# Design review: an antibody Fv against a thioesterase domain-containing protein

A phenylalanine on a strand, with charged residues close on either side, is the landmark of this site on a thioesterase domain-containing protein. The site also takes in neighboring strands, loops and a helical stretch near the N-terminus. All structures and binding outcomes here are computed; none is measured.

Target sequence: MTNPEILRYTQETGDFSRMLESIPYARFIGLECERFGDDLIFRLPKKEENLGNPILPAIHGGVIGGFMELSAVIYLMMSQETLRMPRIVDFSLDYLRAGLNRETFAECQLTRQGNRVANVMITAWQKSRSQPIATARAHFLLAD

Starting Fv: VH: QVQLQESGPGLVKPSETLSLTCTVSGFELDAYDPHWVRQAPGKGLEWLGVIPFGHIARYNTPFTSRLTISVDTSKNQFSLKLSSVTAADTAVYYCARDEDGVPVHWGQGTLVTVSS VL: EIVLTQSPDFQSVTPKEKVTITCRASQSIKMRLHWYQQKPDQSPKLLIKHATELVSGIPSRFSGSGSGTDFTLTINSLEAEDAATYYCQQALSGSQTFGQGTKLEIK

Predicted starting complex, target first:
């Protein structure tokens, strides 16, 4: 769980380093994030520890799923101008092709925003956004 | 040590394309966002653009039709091309690497003069 | 586009004096403002990030304050080596901008 002070710092400065450092799984997989205007771009670097099939090679499907889920959480926390802590209540993931051992990107789109619910679409790709390796939908409850 | 070095022709003719290369060392280029910034003689700094994570480049609005920024990670280089140059494009051109969205490490700069 | 207006454009100062440079943004940029120092024939050097955070290796006589639209760079007890041009930079939008610069000279 991210400290509310770290969340506020990230929202005010656009500097994700403290937030990512405070999330053990983000550190473990090497998740990176940058903001350019209203766009957030998430990056999963090439990392041997993330492989599930070292012969292919391919990134562990659980790592791809975790990367996309965490990206959605961070995206939603940044789109909130309050300290509302989203709780994921549903996550649906479609693996479209194997994630090879190379950097992977993700982008999020808010598809619904209500007072108590938010729906986020996540697209992950490696070489081209037009050829994603996975897509996902995340449904959140927004708590006060 | 993080190092960035701009290179390219110091003189470019009007209407031609200005091409610069930034060679980097001391870091993995695909892990950072390269920026280009310029400074006309006696004037202030002007941000040109960035290419985050090797993703789609983002350009300063006046340059969107003339500017291309690209990355070649195999050579540890990123580049700038500015088409249809005029004397107004005469400037010192800097490449820079950001830290968390802030350009921190800058090259020494290279003067490009646009003249006949 | 977010416009940054610095004040003053130029200032001649005596060593040991306190110097204040302001930067005003045309709209709120929260804390996403950075201060740079540029000496003649050198590349810019980052002094302050995120409006208030002193960069490692920068002398403590430099400080930054402000948020939203009004920001200040302060140099307590100016030294001769501080003669330079100072720029603020906003990084809120995807199209970043710099202020026009403030030139400090020692007299």
């Amino acid at each position: 769980m991210t400290n509310p002070e770290i969340l506020r710092y990230t929202q005010e400065t656009g500097d994700f380093s403290r937030m990512l450092e405070s999330i053990p799984y983000a550190r473990f997989i090497g998740l990176e994030c940058e903001r350019f205007g209203d766009d957030l771009i998430f990056r999963l670097p090439k990392k041997e520890e993330n492989l599930g099939n070292p012969i292919l090679p391919a990134i562990h499907g659980g790592v791809i799923g975790g990367f996309m889920e965490l990206s959605a959480v961070i995206y939603l926390m940044m789109s909130q101008e309050t300290l509302r802590m989203p709780r994921i209540v549903d996550f649906s993931l479609d693996y479209l092709r194997a994630g090879l051992n190379r950097e992977t990107f993700a982008e999020c789109q808010l598809t619904r925003q209500g007072n108590r619910v938010a729906n986020v679409m996540i697209t992950a790709w490696q070489k081209s956004r037009s050829q994603p390796i996975a897509t996902a939908r995340a449904h959140f409850l927004l708590a006060d | 040590q993080v190092q960035l070095q701009e290179s390219g022709p110091g003189l470019v003719k009007p209407s031609e394309t200005l091409s610069l290369t930034c060679t980097v060392s001391g870091f993995e280029l695909d892990a950072y966002d390269p920026h280009w910034v310029r400074q006309a003689p006696g004037k202030g700094l002007e941000w040109l653009g960035v290419i985050p994570f090797g993703h789609i480049a983002r350009y300063n609005t006046p340059f969107t039709s003339r500017l291309t920024i690209s990355v070649d990670t195999s050579k540890n280089q990123f580049s700038l091309k500015l088409s249809s140059v005029t004397a107004a494009d005469t400037a010192v051109y800097y490449c820079a690497r950001d830290e968390d969205g802030v350009p921190v490490h800058w090259g020494q700069g290279t003067l490009v003069t646009v003249s006949s | 586009e977010i416009v940054l207006t610095q004040s003053p454009d130029f200032q001649s100062v005596t060593p040991k004096e306190k110097v204040t440079i302001t930067c005003r943004a045309s709209q709120s940029i929260k804390m996403r403002l950075h201060w740079y120092q540029q000496k003649p024939d050198q590349s810019p050097k980052l002094l302050i990030k995120h409006a208030t955070e002193l960069v490692s290796g920068i002398p403590s006589r430099f400080s930054g304050s402000g948020s939203g639209t009004d920001f200040t760079l302060t140099i307590n007890s100016l030294e001769a080596e501080d003669a330079a041009t100072y720029y603020c930079q906003q990084a809120l939008s995807g199209s970043q901008t710099f202020g026009q610069g403030t030139k400090l000279e020692i007299k």

Binder residues carry H: for the heavy chain or L: for the light chain, and target residues have no prefix. Numbering is sequential along each chain.

At the start, H:V50 and H:P52 rest against that phenylalanine, F36, while the light chain covers the stretch from Y9 to R18. Each round changes the parent, the best design so far.

## 1. H:R58→I/L:E53→T

This variant is predicted to be a severely compromised binder. In the parent, H:R58 of CDR-H2 forms a salt bridge with D39, while L:E53 of CDR-L2 pairs with R18 and hydrogen-bonds to Y9. Shorter, neutral side chains cannot reproduce those charge pairs, but the variant has no reliable pose, and neither change can be blamed alone. The parent stays.

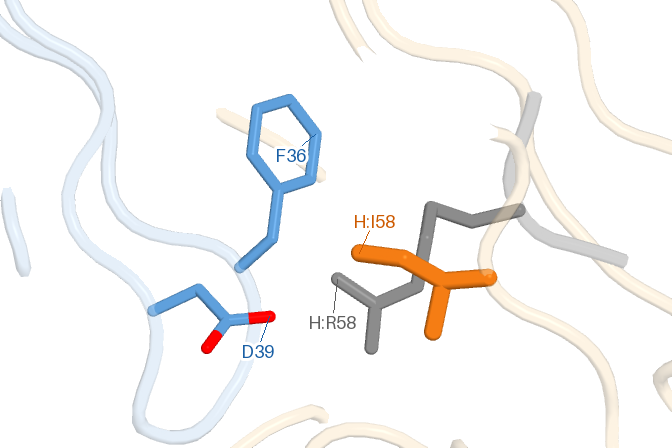
H:R58→I near F36 and D39, with the old side chain gray, the new one orange and target residues blue. These views use one predicted model apiece and draw its polar contacts as dashes; the discussion ignores those that don't recur across predictions.

## 2. L:H50→Q/L:G94→S

Modelled association is strongly disfavored relative to the parent, so both changes are dropped. L:H50 hydrogen-bonds to Y9 and lies against T13 and D15, whereas L:G94 in CDR-L3 only grazes F36 and G37. Glutamine may miss the ring's flat fit, or serine may strain the loop; the variant's placement is too uncertain to tell.

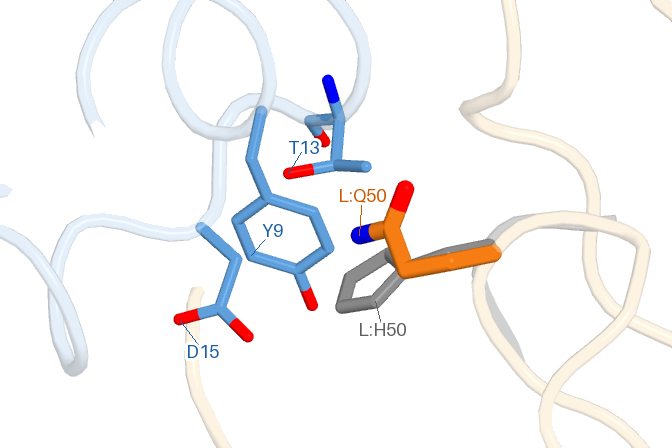
L:H50→Q overlaid on the parent's pose, near Y9, T13 and D15.

## 3. H:A31→S/H:R58→F

Swapping in this pair is expected to leave a far weaker binder, and the parent stands. H:A31 in CDR-H1 merely brushes R43. Phenylalanine at H:58 removes the charge facing D39, but without a dependable structure that does not establish the cause.

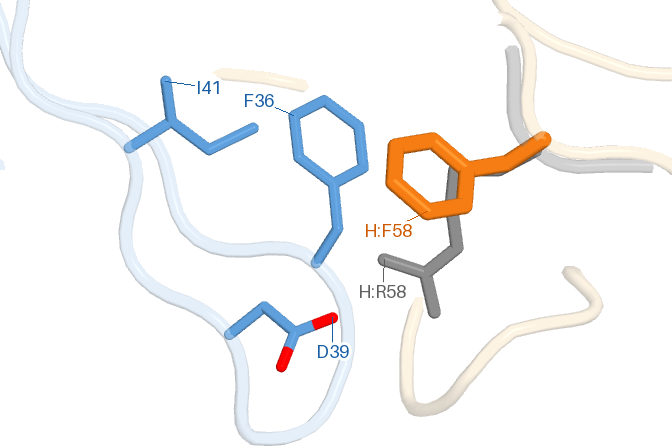
H:R58→F overlaid on the parent's pose, near F36, D39 and I41.

## 4. L:R32→H/L:L92→T

The variant behaves as a much poorer binder in the prediction and is set aside. L:R32 in CDR-L1 hydrogen-bonds to the Q11 backbone and lies along T13, G14 and R35, while L:L92 hardly reaches G37. No convincing pose emerges. Histidine plausibly lacks the reach that arginine uses at the end of the helix.

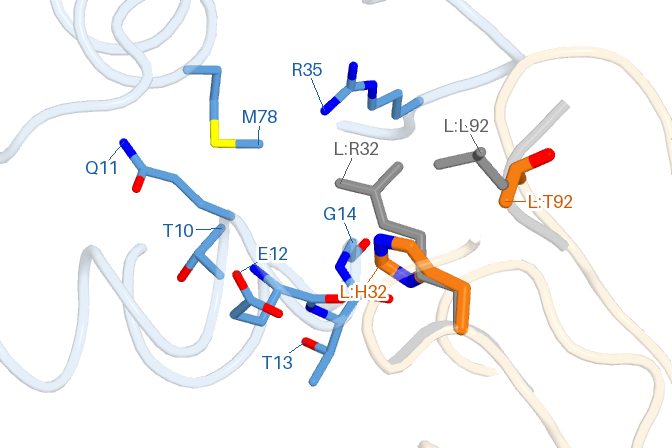
L:R32→H/L:L92→T overlaid on the parent's pose, near T10 through G14 and R35.

## 5. H:A31→D/H:F53→N

Predicted association is disfavored, and the parent is retained. H:F53 in CDR-H2 spreads across E32, E34, I41, R43 and F105, a surface that the small, polar asparagine probably covers less well. Aspartate at H:31 could attract R43, but its contacts are unresolved.

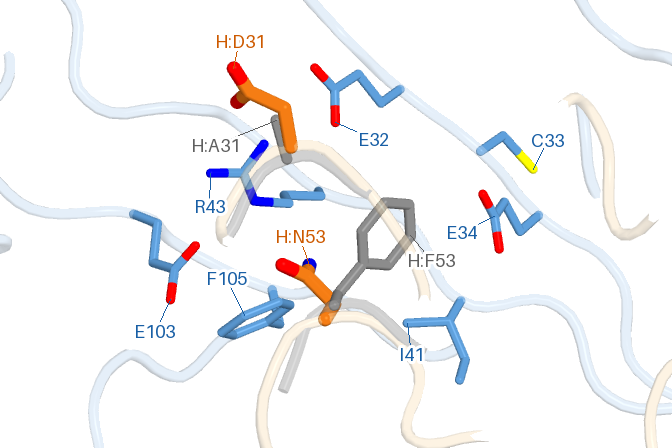
H:A31→D/H:F53→N overlaid on the parent's pose, near E32, E34, I41, R43 and F105.

## 6. H:R58→I/L:S93→D

These changes are expected to weaken binding greatly and are not kept. Isoleucine cannot form the D39 salt bridge. L:S93, in marginal contact with G37, takes on a negative charge that may suit this acid-rich site poorly. No trustworthy pose separates the effects.

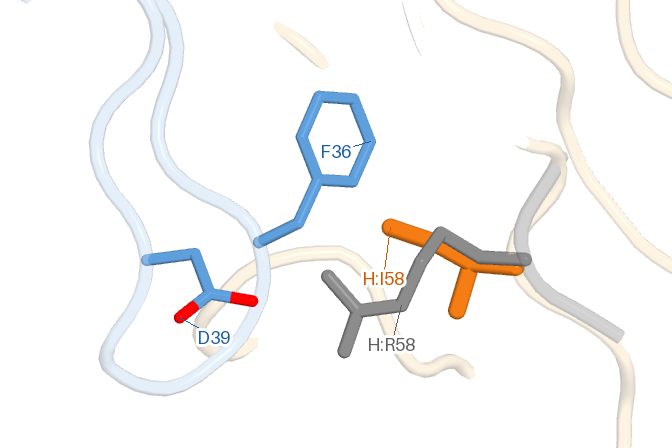
H:R58→I overlaid on the parent's pose, near F36 and D39.

## 7. H:F53→L/L:S93→D

This variant is computed to be badly impaired and is discarded. Leucine keeps H:53 hydrophobic but gives up the ring lying against I41, R43 and F105; the new contacts are uncertain. L:S93→D accompanies a large loss again, which casts suspicion on it without isolating it.

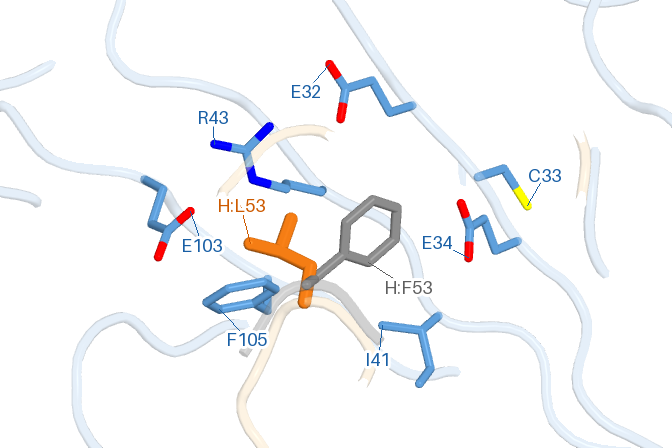
H:F53→L overlaid on the parent's pose, near E34, I41, R43 and F105.

## 8. H:P52→V/L:M31→K

Modelled association is less favorable than the parent's, so neither change survives. H:P52 sits against F36, while L:M31 contacts E12 and T13 and bonds backbone to backbone with E12. Valine could loosen CDR-H2, and lysine could fit the helix less well, but the variant cannot be placed reliably.

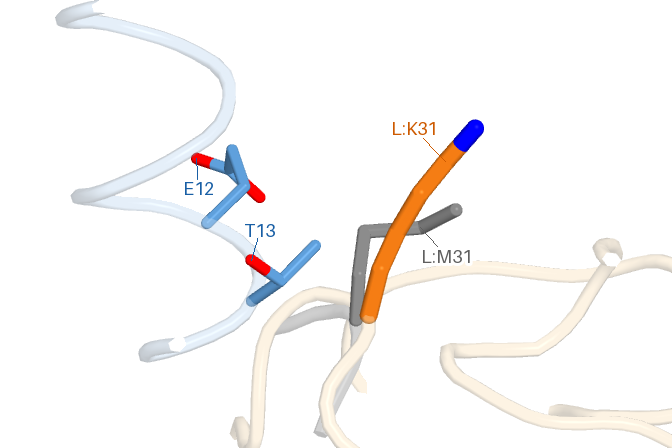
L:M31→K overlaid on the parent's pose, near E12 and T13.

## 9. H:A31→S/H:E99→K

Swapping in this pair gives a far stronger predicted binder, which becomes the parent. H:S31 loses alanine's faint touch on R43, and H:99 in CDR-H3 has no persistent target contact before or after. Elsewhere, L:R32 gains a hydrogen bond to the E12 backbone and L:M31 leaves T13.

These contacts do not readily explain so large a gain. One inference is electrostatic: H:D98 and H:D100 sit near E34 and D15, so reversing the charge between them may ease repulsion.

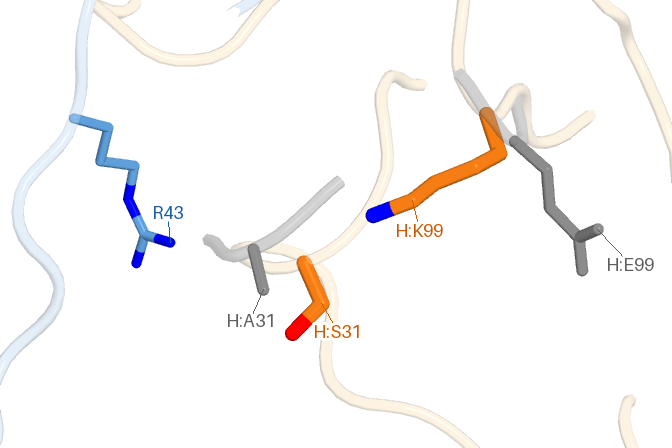
H:A31→S/H:E99→K, shown with target R43.

## 10. H:F53→K/L:R32→K

The variant is predicted to bind far less well than the new parent, which stays. H:F53 covers E34, I41, R43 and F105, and L:R32 bonds to the backbones of Q11 and E12. Lysine preserves the charge at L:32 but lacks arginine's forked hydrogen-bonding head. That may matter, although the pose is undetermined and the H:53 ring disappears at the same time.

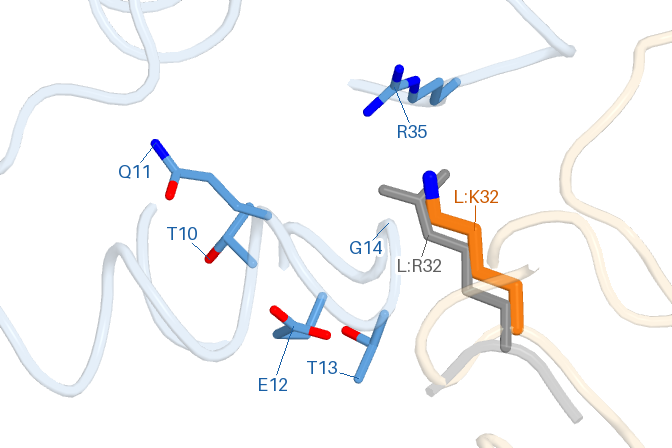
L:R32→K near T10 through G14 and R35.

## 11. H:F53→M/L:M31→L

Computed association is about level with the parent's, and the changes are not adopted. H:M53 keeps contact with R43 and F105 but loses E34 and I41. L:L31 preserves the backbone bond to E12 and adds contact with T13. Either both hydrophobic replacements are tolerated or their effects cancel.

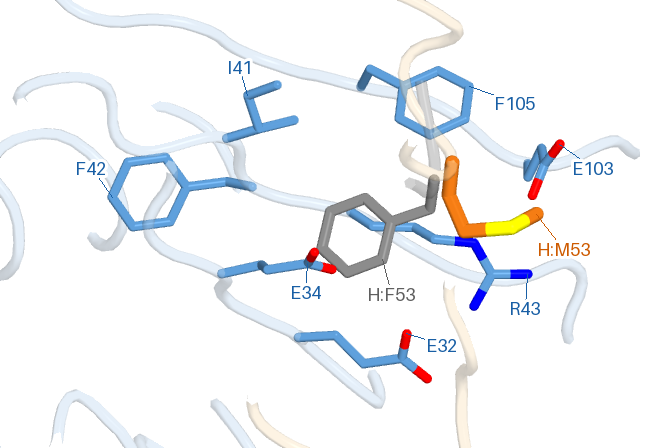
H:F53→M near E34, I41, R43 and F105.

## 12. H:F53→K/L:L92→Q

Together these changes are expected to make a much stronger binder, and both carry forward. H:K53 gives up E34, I41 and F105, stays against R43 and forms a salt bridge with E103. Lysine's long stem and charged tip appear to suit that arrangement.

Where L:L92 only skims R35, L:Q92 makes a backbone-mediated hydrogen bond to it. L:A91 gains such a bond too, and L:R32 settles against R35. Since H:F53→K also appears in round 10, the partner changes account for the contrast, though lysine's own contribution remains unknown.

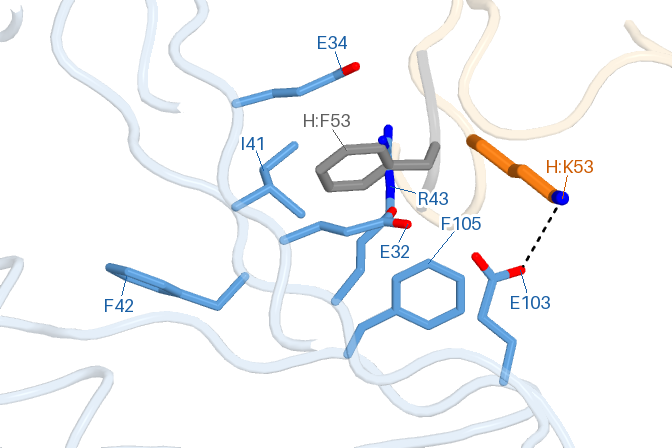
H:F53→K near E34, I41, R43, E103 and F105.

## 13. H:P52→Q/L:R32→H

This variant models as a heavily compromised binder and is dropped. H:Q52 keeps F36 but loses I41, as does H:H55, and H:K53 switches its salt bridge from E103 to E34. L:H32 retains the E12 backbone bond and adds a hydrogen bond to R35, but loses Q11. A shifted CDR-H2, a looser hold on the helix, or both could be responsible.

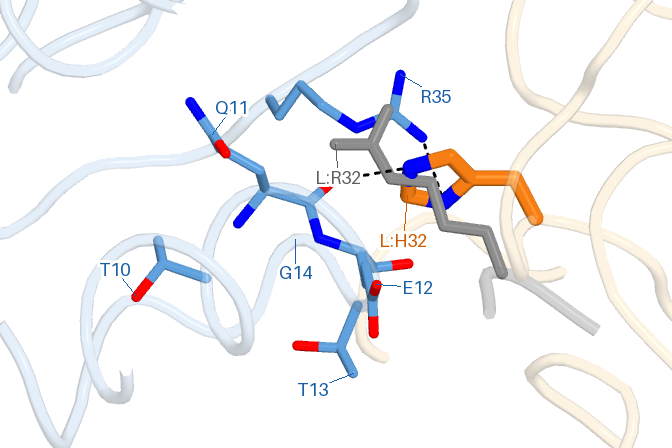
L:R32→H near T10 through G14 and R35.

## 14. H:H55→G/H:R58→F

Predicted association is roughly on par with the parent, which remains. H:G55 surrenders histidine's packing against I41, E107 and W125 and its hydrogen bond to E107. H:F58 lies against F36 and D39 without a salt bridge. New backbone-mediated bonds, from H:K53 to R43 and H:G101 to E34, may compensate. The D39 charge pair thus seems dispensable in this background.

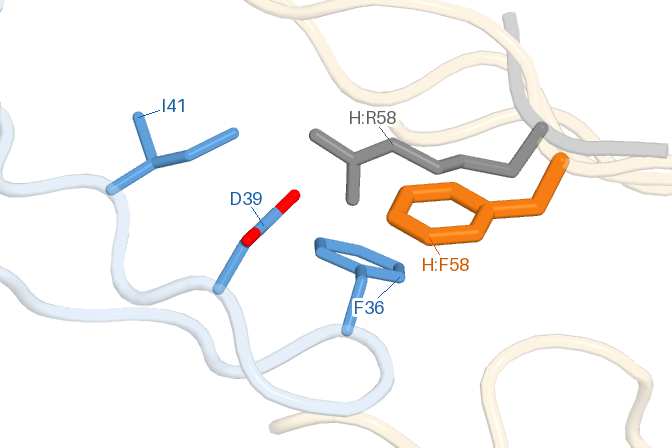
H:R58→F near F36, D39 and I41.

## 15. L:K30→N/L:R32→Q

Introducing these amides is expected to weaken binding sharply, so the parent holds. L:N30 still touches E12 but loses the salt bridge to E81. L:Q32 keeps only T13, giving up R35 and the backbone bonds to Q11 and E12. The L:E53–R18 pair and the CDR-L3 bonds to R35 also vanish, suggesting that these long, basic side chains help seat the whole light chain.

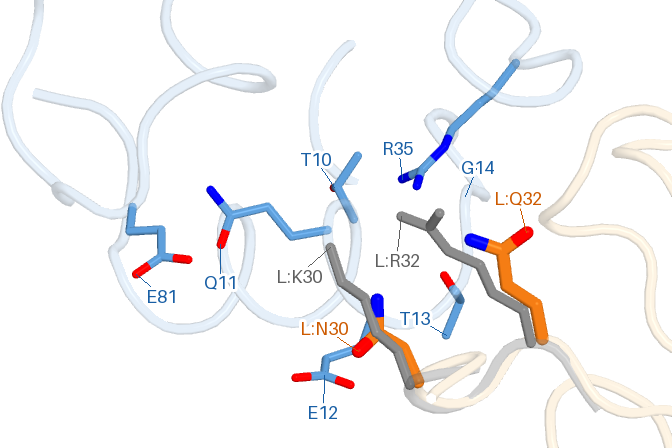
L:K30→N/L:R32→Q near Q11, E12, T13, R35 and E81.

## 16. H:G54→A/H:H55→G

The variant is computed to be about equivalent to the parent and does not replace it. H:G54 lightly touches F105 and W125, whereas alanine fits against I41 and F105. That added packing may offset the loss of H:H55's contacts and of the H:K53–E103 salt bridge.

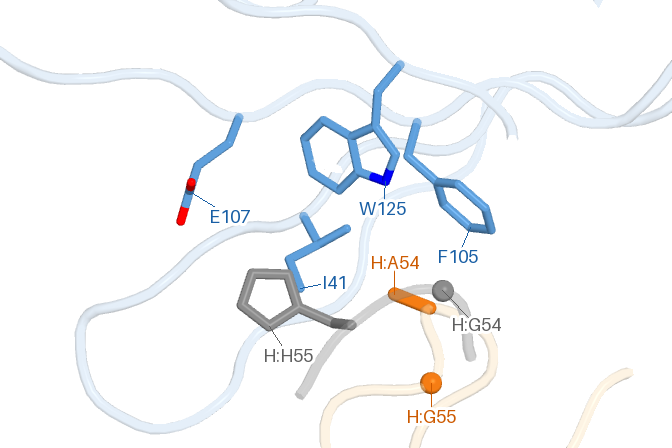
H:G54→A/H:H55→G near I41, F105, E107 and W125.

## The final design

The best design comes from round 12. It carries H:A31→S/H:F53→K/H:E99→K/L:L92→Q, has a confidently modelled interface, and is predicted to bind far better than the start.

Final Fv: VH: QVQLQESGPGLVKPSETLSLTCTVSGFELDSYDPHWVRQAPGKGLEWLGVIPKGHIARYNTPFTSRLTISVDTSKNQFSLKLSSVTAADTAVYYCARDKDGVPVHWGQGTLVTVSS VL: EIVLTQSPDFQSVTPKEKVTITCRASQSIKMRLHWYQQKPDQSPKLLIKHATELVSGIPSRFSGSGSGTDFTLTINSLEAEDAATYYCQQAQSGSQTFGQGTKLEIK

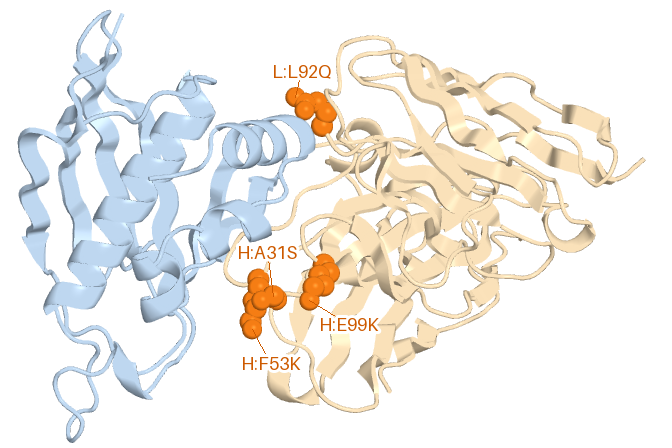
The final complex, with the target pale blue, the binder pale orange and side chains that differ from the start as orange spheres.

## What this target wants

Because every round pairs its changes, preferences at single positions are inferences. The predictions most consistently favor arginine at L:32, reaching the Q11 and E12 backbones. Around it, they favor a basic L:30 toward E81, methionine or leucine at L:31, and L:H50 and L:E53 against Y9. Glutamine at L:92 accompanies useful backbone bonding to R35.

On the heavy chain, the favored designs cover F36 with compact, nonpolar H:V50 and H:P52. Lysine suits H:53, facing E103, when paired with L:Q92, and also suits H:99 within the acidic CDR-H3 when paired with H:S31. H:54, H:55 and H:58 allow some variation where other contacts compensate.

The predictions argue against replacing L:R32 with histidine, lysine or glutamine, removing H:P52, or adding aspartate at H:31 or L:93 beside this already acidic surface.